Designing a minibinder against an R3H domain

The surface that the binder covered consisted of a helix and the neighbouring strand, with a loop at the strand's end, in an R3H domain-containing protein from Gongylonema pulchrum. The binder was a helical miniprotein of 74 residues. Nothing here was measured experimentally: the structures and the effects on binding were all computational predictions.

Target sequence: MHKNAKDRHMLLQLEEHMIKLVKDPERNSQKFPAMSSYNRMLVHRVAAFFGLDHNVDQNGTAVVVNKTSHTRLFWTCL

Starting binder: MSRSELLEMMREIFRNNPELKRRFFSAQTRDERFEVLFEMAEQGNLEAFLNSPAEQIFFGKDPGATAAFIAELQ

Backbone model:
Amino acid sequence: MHKNAKDRHMLLQLEEHMIKLVKDPERNSQKFPAMSSYNRMLVHRVAAFFGLDHNVDQNGTAVVVNKTSHTRLFWTCL
Amino acid sequence: MSRSELLEMMREIFRNNPELKRRFFSAQTRDERFEVLFEMAEQGNLEAFLNSPAEQIFFGKDPGATAAFIAELQ
Repeated sequence: MHKNAKDRHMLLQLEEHMIKLVKDPERNSQKFPAMSSYNRMLVHRVAAFFGLDHNVDQNGTAVVVNKTSHTRLFWTCL
Repeated sequence: MSRSELLEMMREIFRNNPELKRRFFSAQTRDERFEVLFEMAEQGNLEAFLNSPAEQIFFGKDPGATAAFIAELQ
């Protein structure tokens, strides 16, 4: 994935959403809004980084991420 | 891009980059394979890849479709 200023900003925003999900003991999943195929690819990449399960819905427009036993923050000691 | 066009694009990338082929077929997890898929898309045609059925094939909750596609790549 090419990293330019726009992609960097989107990736940082997605990271914040994923961190909030991972840290929230009352939530186990997040469905992201319908978005372009390019932005869904970014969601898949960020979800993979956090060990979240990630799947596109049947209509192919939205990604759902779910906590797993492998879900964790990148830095577990900080 | 159609399923058959995606297959041919991926086969051409594998012909030109045997290391990517090795990583794709040796991947132990979906996420390892996804990393290779992303690198392949950047080397091929990212826009065409994004408009292909690849996301549904690899992340559409249908492991049978995934396995069938991978078998055709071999």

The target's helix presented Ser37, Tyr38, Arg40, Met41, His44 and Arg45, a mixture of nonpolar surface and polar or charged groups, while the strand contributed Asp53 through Val56. In the starting model, binder residues Phe34, Phe38, Leu46, Phe49 and Leu50 lay along the helix, Arg30, Phe59 and Lys61 met the strand, and Glu55 reached both. Every substitution below was made in the binder, and each mutant was compared with the baseline, meaning the best design up to that point.

1. Phe34His + Glu55Lys was predicted to be strongly deleterious. No reliable binding pose emerged, so only the old contacts could be inspected. Phe34, in the binder's third helix, had rested against the target's His44 and Arg45. Glu55, in the fifth helix, had formed a salt bridge with target Arg40 and a hydrogen bond to His44. Putting a lysine opposite an arginine was the obvious suspect, but this mutant alone could not separate the two substitutions.

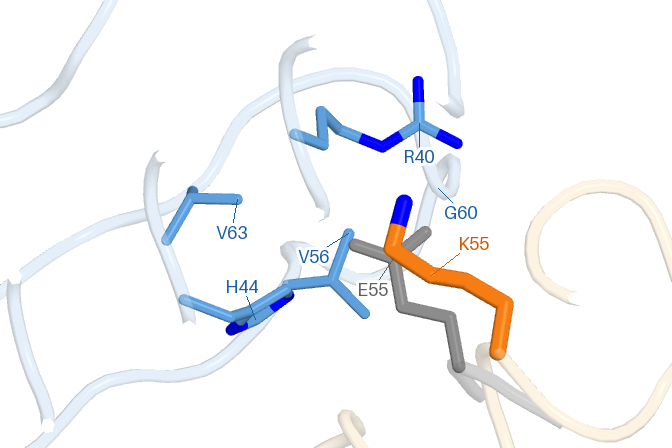
Glu55Lys laid onto the baseline pose near target Arg40, His44 and Val56, with the old side chain in gray, the new one in orange and target residues in blue. Here and below, any dashes link polar atoms that lie close in one sampled model; the text counts only contacts that most of the models share.

2. With Phe59Ile, predicted affinity decreased sharply. Phe59, also in the fifth helix, had packed against the target's His44 and His54 while its backbone hydrogen-bonded to that of Val56. Isoleucine still touched both histidines, but the backbone bond was gone. Elsewhere, binder Phe34 lost target His44, binder Leu50 lost target Met41, and binder Glu35 gained a salt bridge to target Arg45. A branched aliphatic side chain probably fitted the histidines less well than a flat ring. The starting design remained the baseline.

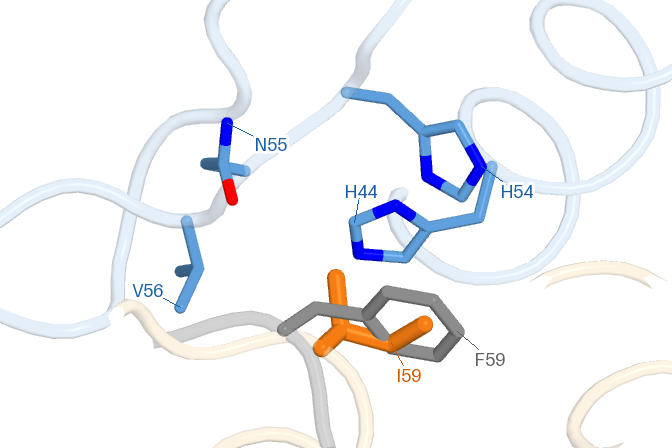
Phe59Ile with target His44, His54, Asn55 and Val56.

3. Arg30Leu + Phe59Tyr was predicted to be neutral and was not carried forward. Leucine, in the third helix, gave up all of Arg30's contacts with the target strand: a salt bridge to Asp53 and hydrogen bonds to Asn55 and the His54 backbone. Tyrosine preserved both the histidine packing and the Val56 backbone bond. Unless the two effects cancelled, Arg30 mattered less than its contacts suggested. The shifts at binder Phe34, Leu50 and Glu35 seen with Phe59Ile recurred here, so they were unlikely to explain that mutant's decline.

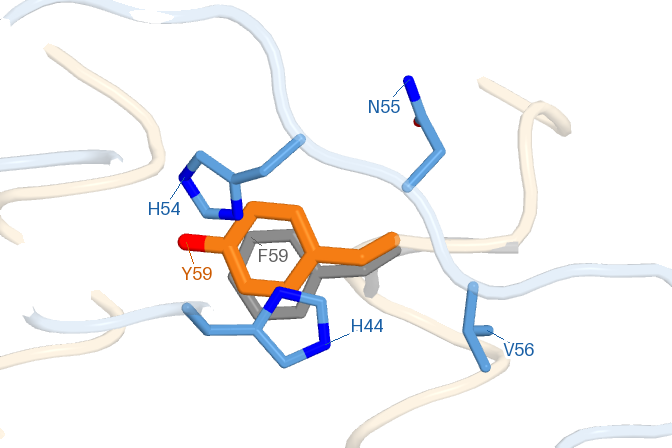
Phe59Tyr beside the target's His44, His54, Asn55 and Val56.

4. Leu50Val + Phe59Gln was predicted to bind much worse, and the complex could not be modelled with confidence. Leu50, in the loop after the binder's fourth helix, had covered the target's Ser37, Tyr38 and Met41. Valine shortened that side chain, while glutamine replaced the ring at position 59 with a flexible, polar group. Packing plausibly suffered at both sites, although the blame could not be divided.

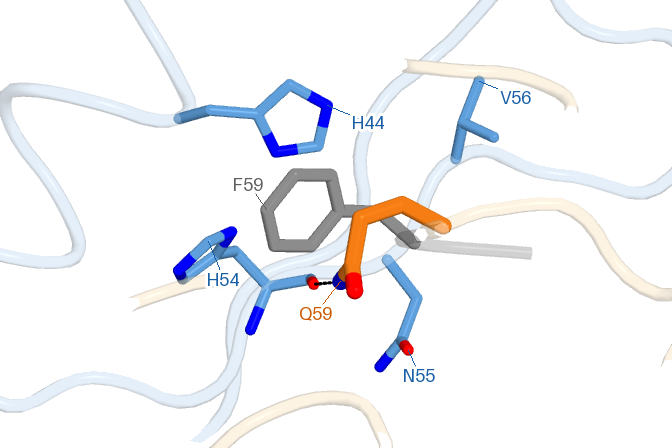
Phe59Gln and target residues His44, His54, Asn55 and Val56.

5. Glu55Lys on its own was predicted to be very harmful, again leaving no dependable pose. The glutamate had packed against target Arg40, His44 and Val56, pairing with the arginine's charge and hydrogen-bonding to the histidine. Lysine could not stand in for that carboxylate and would likely be repelled by Arg40. This substitution was therefore sufficient to account for the first mutant's result, which left the effect of Phe34His unknown.

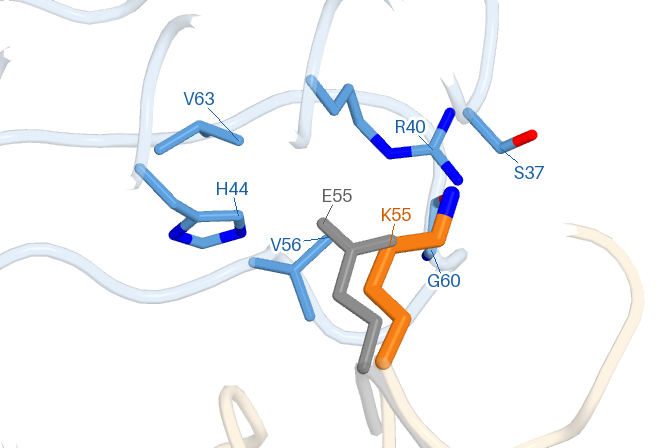
Glu55Lys superimposed on the baseline pose, with target Ser37, Arg40, His44 and Val56 among the residues shown.

6. For Asp31Val + Glu42Ile, predicted affinity decreased. Both sites lay in the third helix, and the binder settled into a different pose. Asp31 had touched target Ala48 and hydrogen-bonded to His54, whereas the valine only grazed target Leu78. Glu42 had made no consistent contact, but the isoleucine packed against the target's Leu11, Arg45, Val46 and Phe49, with a backbone hydrogen bond to Arg45. The added hydrophobic surface may have favored another docking arrangement, but the new contacts did not amount to a better design.

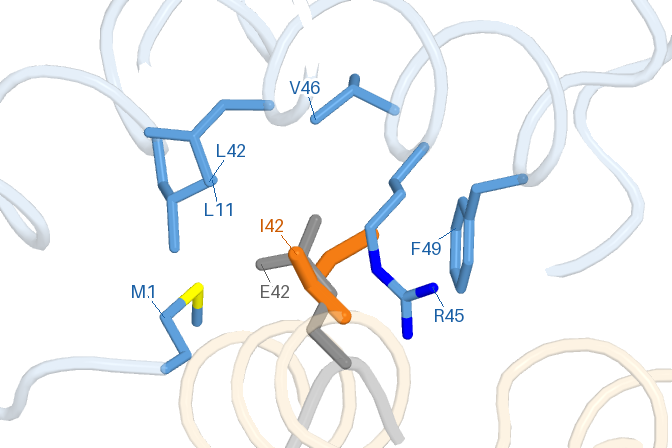
Glu42Ile near target Leu11, Arg45, Val46 and Phe49, with the old binder laid onto the new pose.

7. Phe49Leu was predicted to be beneficial, and it became the new baseline. Phe49, in the fourth helix, had leaned on the target's Met41, whereas the leucine made no persistent contact with the target. The contacts did not explain the gain. A smaller side chain may have let the neighbouring binder residues settle more comfortably, but that was conjecture.

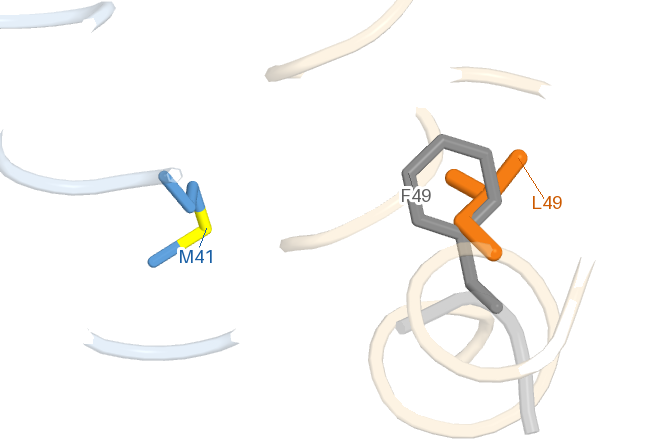
Phe49Leu with the target's Met41.

8. Ser26Glu was predicted to be harmless but no help, so the baseline kept its serine. Neither side chain engaged the target consistently from this position in the binder's second helix. The added negative charge presumably had nothing on the target to attract or repel.

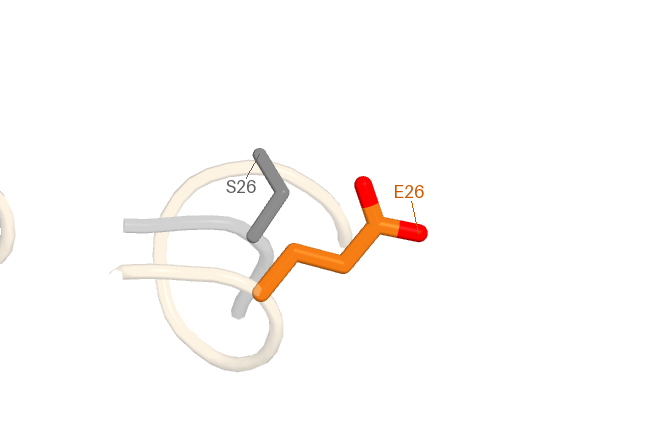
Ser26Glu, with no target residue near enough to be drawn.

9. Predicted affinity was essentially unchanged by Lys61Asn, which was not adopted. Both lysine and asparagine rested against target Asn55 from the loop after the binder's fifth helix. This contact apparently required neither a positive charge nor a long side chain.

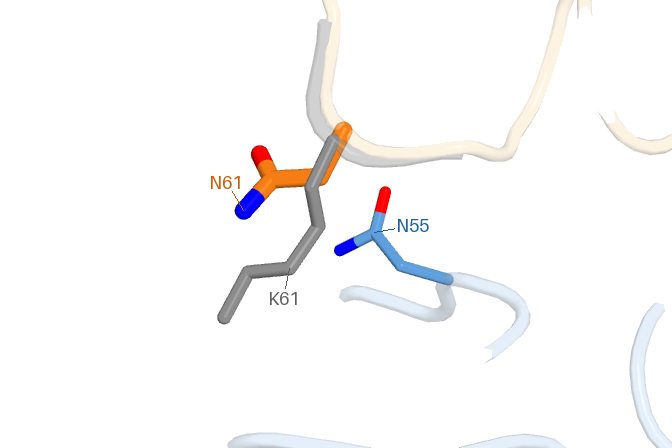
Lys61Asn next to target Asn55.

10. Leu46Gly was predicted to bind worse than the baseline. Leu46, in the fourth helix, had packed against the target's Tyr38 and Met41, and glycine lost both contacts. Removing the side chain probably left that nonpolar patch poorly covered. Glycine also tends to destabilize helices, which could have added to the cost.

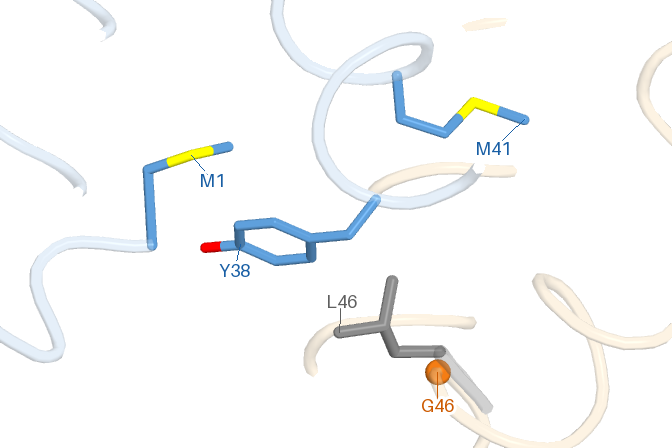
Leu46Gly with target Met1, Tyr38 and Met41.

11. Asp31Glu + Phe59Tyr was predicted to be deleterious. Tyrosine again retained the contacts of Phe59, and binder Phe34 gained packing against target His54. The longer glutamate, however, lost the aspartate's contacts with target Ala48 and His54 and brought its negative charge close to target Asp53. That made position 31 the likelier cause, especially as tyrosine had been tolerated in the third mutant, although neither substitution was tested alone.

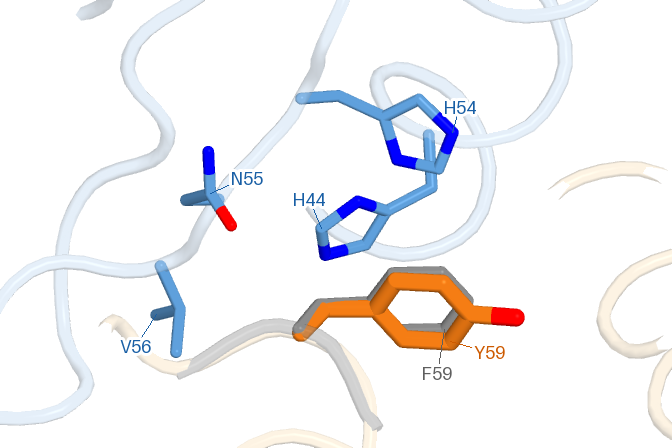
Phe59Tyr shown against target His44, His54, Asn55 and Val56.

12. Phe34His + Leu50Phe was predicted to bind better, and both substitutions joined Phe49Leu in the baseline. His34 packed against target His54 instead of His44 and Arg45. Phe50 kept the leucine's contacts with target Ser37 and Met41, exchanged Tyr38 for His44, and added a backbone hydrogen bond to Arg40. Around it, binder Glu47 gained a hydrogen bond to target Ser37, binder Asn51 gained one to target Arg40, and binder Phe38 reached target His44. Binder Glu55 stopped packing on that histidine but kept its hydrogen bond. The pair seemed to seat the binder's loop more snugly on the target helix, though neither substitution could be credited separately.

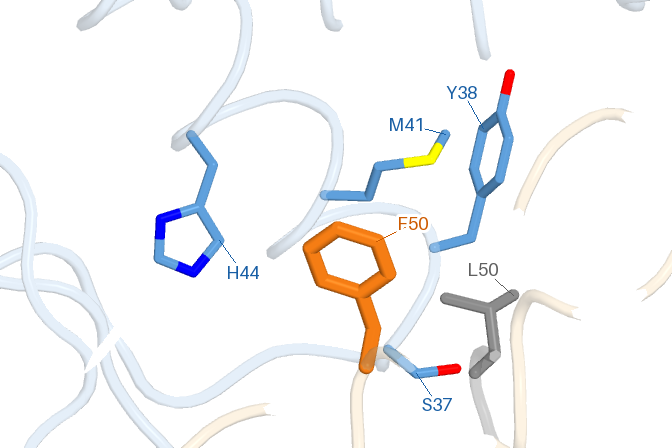
Leu50Phe with the target's Ser37, Tyr38, Met41 and His44.

13. A large decrease in predicted affinity followed Phe38Arg + Gly60Ala, for which no convincing pose was found. Phe38, in the third helix, had spanned the target's Met41, His44 and Arg45, so arginine there would trade a central aromatic contact for a positive charge beside another. Gly60 had only brushed target Asn55 and Val56, but alanine could have crowded the strand or strained the binder's loop. Either substitution, or both, might have been responsible.

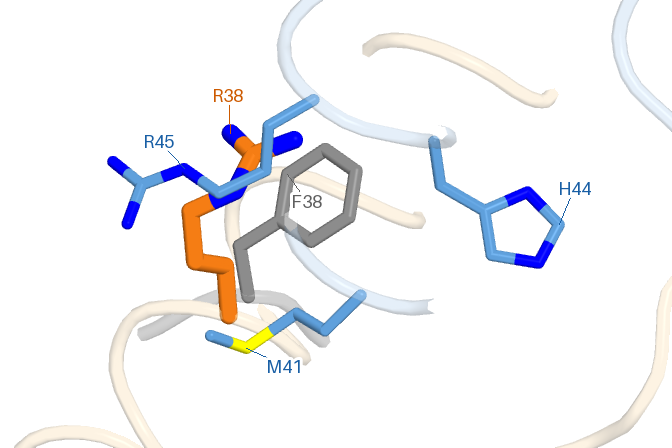
Phe38Arg placed on the baseline pose beside target Met41, His44 and Arg45.

14. Glu55Ile was predicted to be highly deleterious, with no trustworthy model of the complex. Isoleucine might have packed on target Val56, but it could supply neither the salt bridge to Arg40 nor the hydrogen bond to His44. Since it carried no charge, repulsion could not be the whole explanation at this position. Losing the carboxylate appeared to be costly in itself.

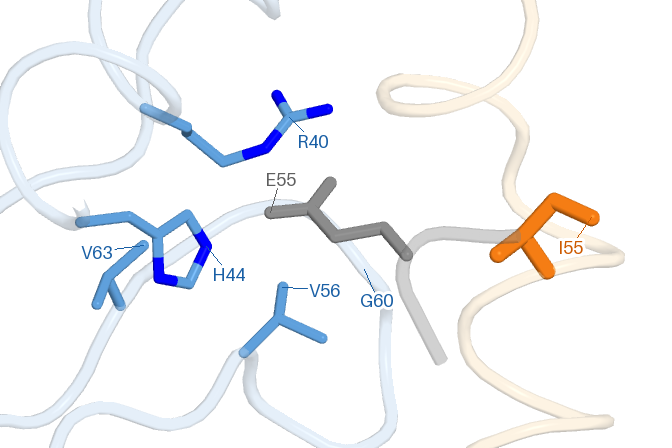
Glu55Ile overlaid on the baseline pose near target Arg40, His44 and Val56.

15. Glu55Trp was also predicted to bind far worse, and its pose remained unresolved. Tryptophan can stack against arginine and histidine, but that capacity did not replace the glutamate's polar interactions with target Arg40 and His44. Its bulk may have been a further problem. Positive, aliphatic and aromatic replacements had now all pointed to a need for the acidic group.

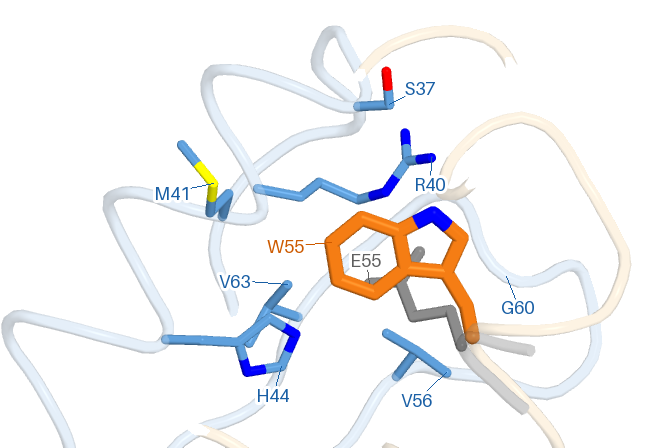
Glu55Trp among target residues including Arg40, Met41, His44 and Val56.

16. Predicted affinity fell steeply with Phe59Met. Methionine kept the backbone bond to target Val56 and the packing on His44, but lost His54. The hydrogen bonds from binder Glu47 to target Ser37 and from binder Phe50 and Asn51 to target Arg40 also disappeared. In their place, Asn51 bonded to Ser37, and binder Glu55 packed on His44 again. Isoleucine had kept both histidines and methionine the backbone bond, yet both fared badly, so the missing aromatic ring was the simplest common explanation.

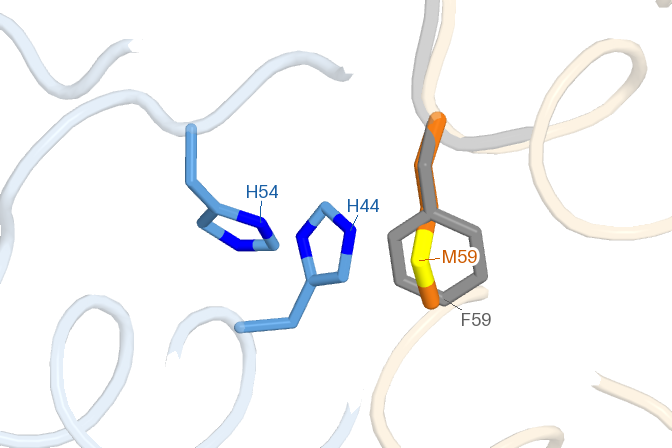
Phe59Met with target His44 and His54.

17. Leu46Phe was predicted to be markedly harmful. The ring still touched the target's Tyr38 and Met41, but neighbouring contacts shifted. Binder Glu47 lost its hydrogen bond to target Ser37, which bonded to binder Asn51 instead, and binder Phe50 lost both its packing on Ser37 and its backbone bond to Arg40. The larger side chain probably displaced this part of the binder. Taken with the glycine result, this suggested a space suited to something of leucine's size.

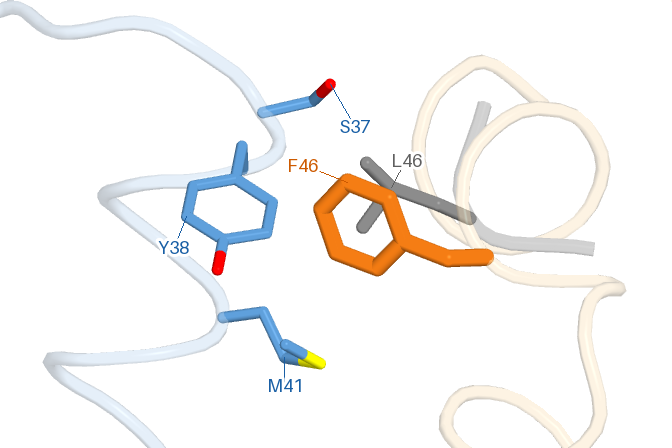
Leu46Phe beside target Ser37, Tyr38 and Met41.

18. Glu47Gln was predicted to bind much worse. In the fourth helix, the glutamate had hydrogen-bonded to target Ser37, whereas glutamine made only a glancing contact with Tyr38. Binder Phe50 and Asn51 lost their hydrogen bonds to target Arg40, and Phe50 also came away from His44. The two side chains are nearly the same size, but a carboxylate is a stronger hydrogen-bond acceptor than an amide, and its hold on Ser37 may have positioned the whole adjoining loop.

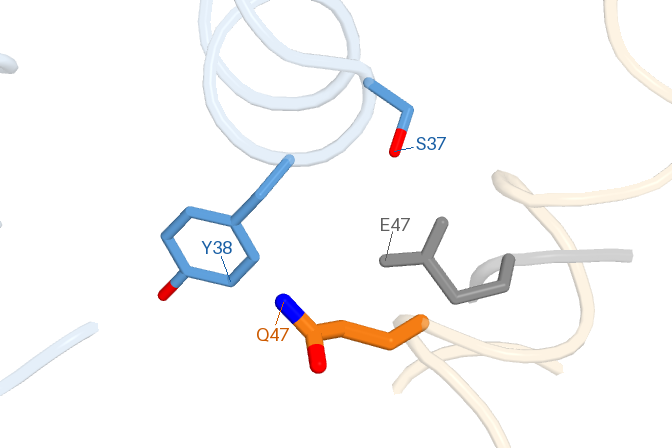
Glu47Gln with the target's Ser37 and Tyr38.

The best design overall was the twelfth mutant, which differed from the start by Phe34His + Phe49Leu + Leu50Phe. It was predicted to bind far better than the starting design, and its interface was modelled with confidence.

Final binder: MSRSELLEMMREIFRNNPELKRRFFSAQTRDERHEVLFEMAEQGNLEALFNSPAEQIFFGKDPGATAAFIAELQ

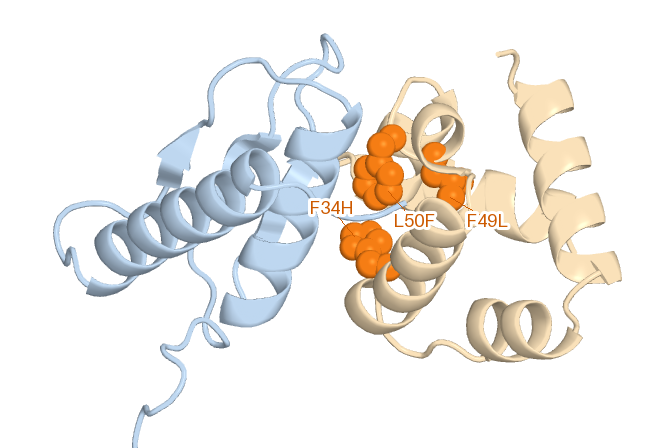
The whole final complex, with the target in pale blue, the binder in pale orange and the side chains that differ from the start as orange spheres.

The predictions favored a binder that combined aromatic packing around the target's His44 with well-placed acidic side chains. The clearest preferences were for glutamate at binder position 55, facing target Arg40 and His44, and for an aromatic ring at position 59, against target His44 and His54. Phenylalanine served there, and tyrosine appeared tolerable. Along the target helix, the models favored glutamate at binder position 47 for Ser37, a medium-sized hydrophobic side chain at 46 for Tyr38 and Met41, and leucine over phenylalanine at 49. His34 and Phe50 were favored as a pair, with binder Phe38 covering target Met41, His44 and Arg45, and the Phe50 backbone and Asn51 hydrogen-bonding to target Arg40.

Binder positions 26 and 61, and probably 30, looked more permissive. The predictions argued against removing the carboxylate at 47 or 55, replacing the ring at 59 with a nonaromatic side chain, and either emptying or overfilling position 46. More tentatively, because the evidence came from double mutants, they also disfavored a positive charge facing the target's Arg45 and a longer acidic side chain reaching toward its Asp53.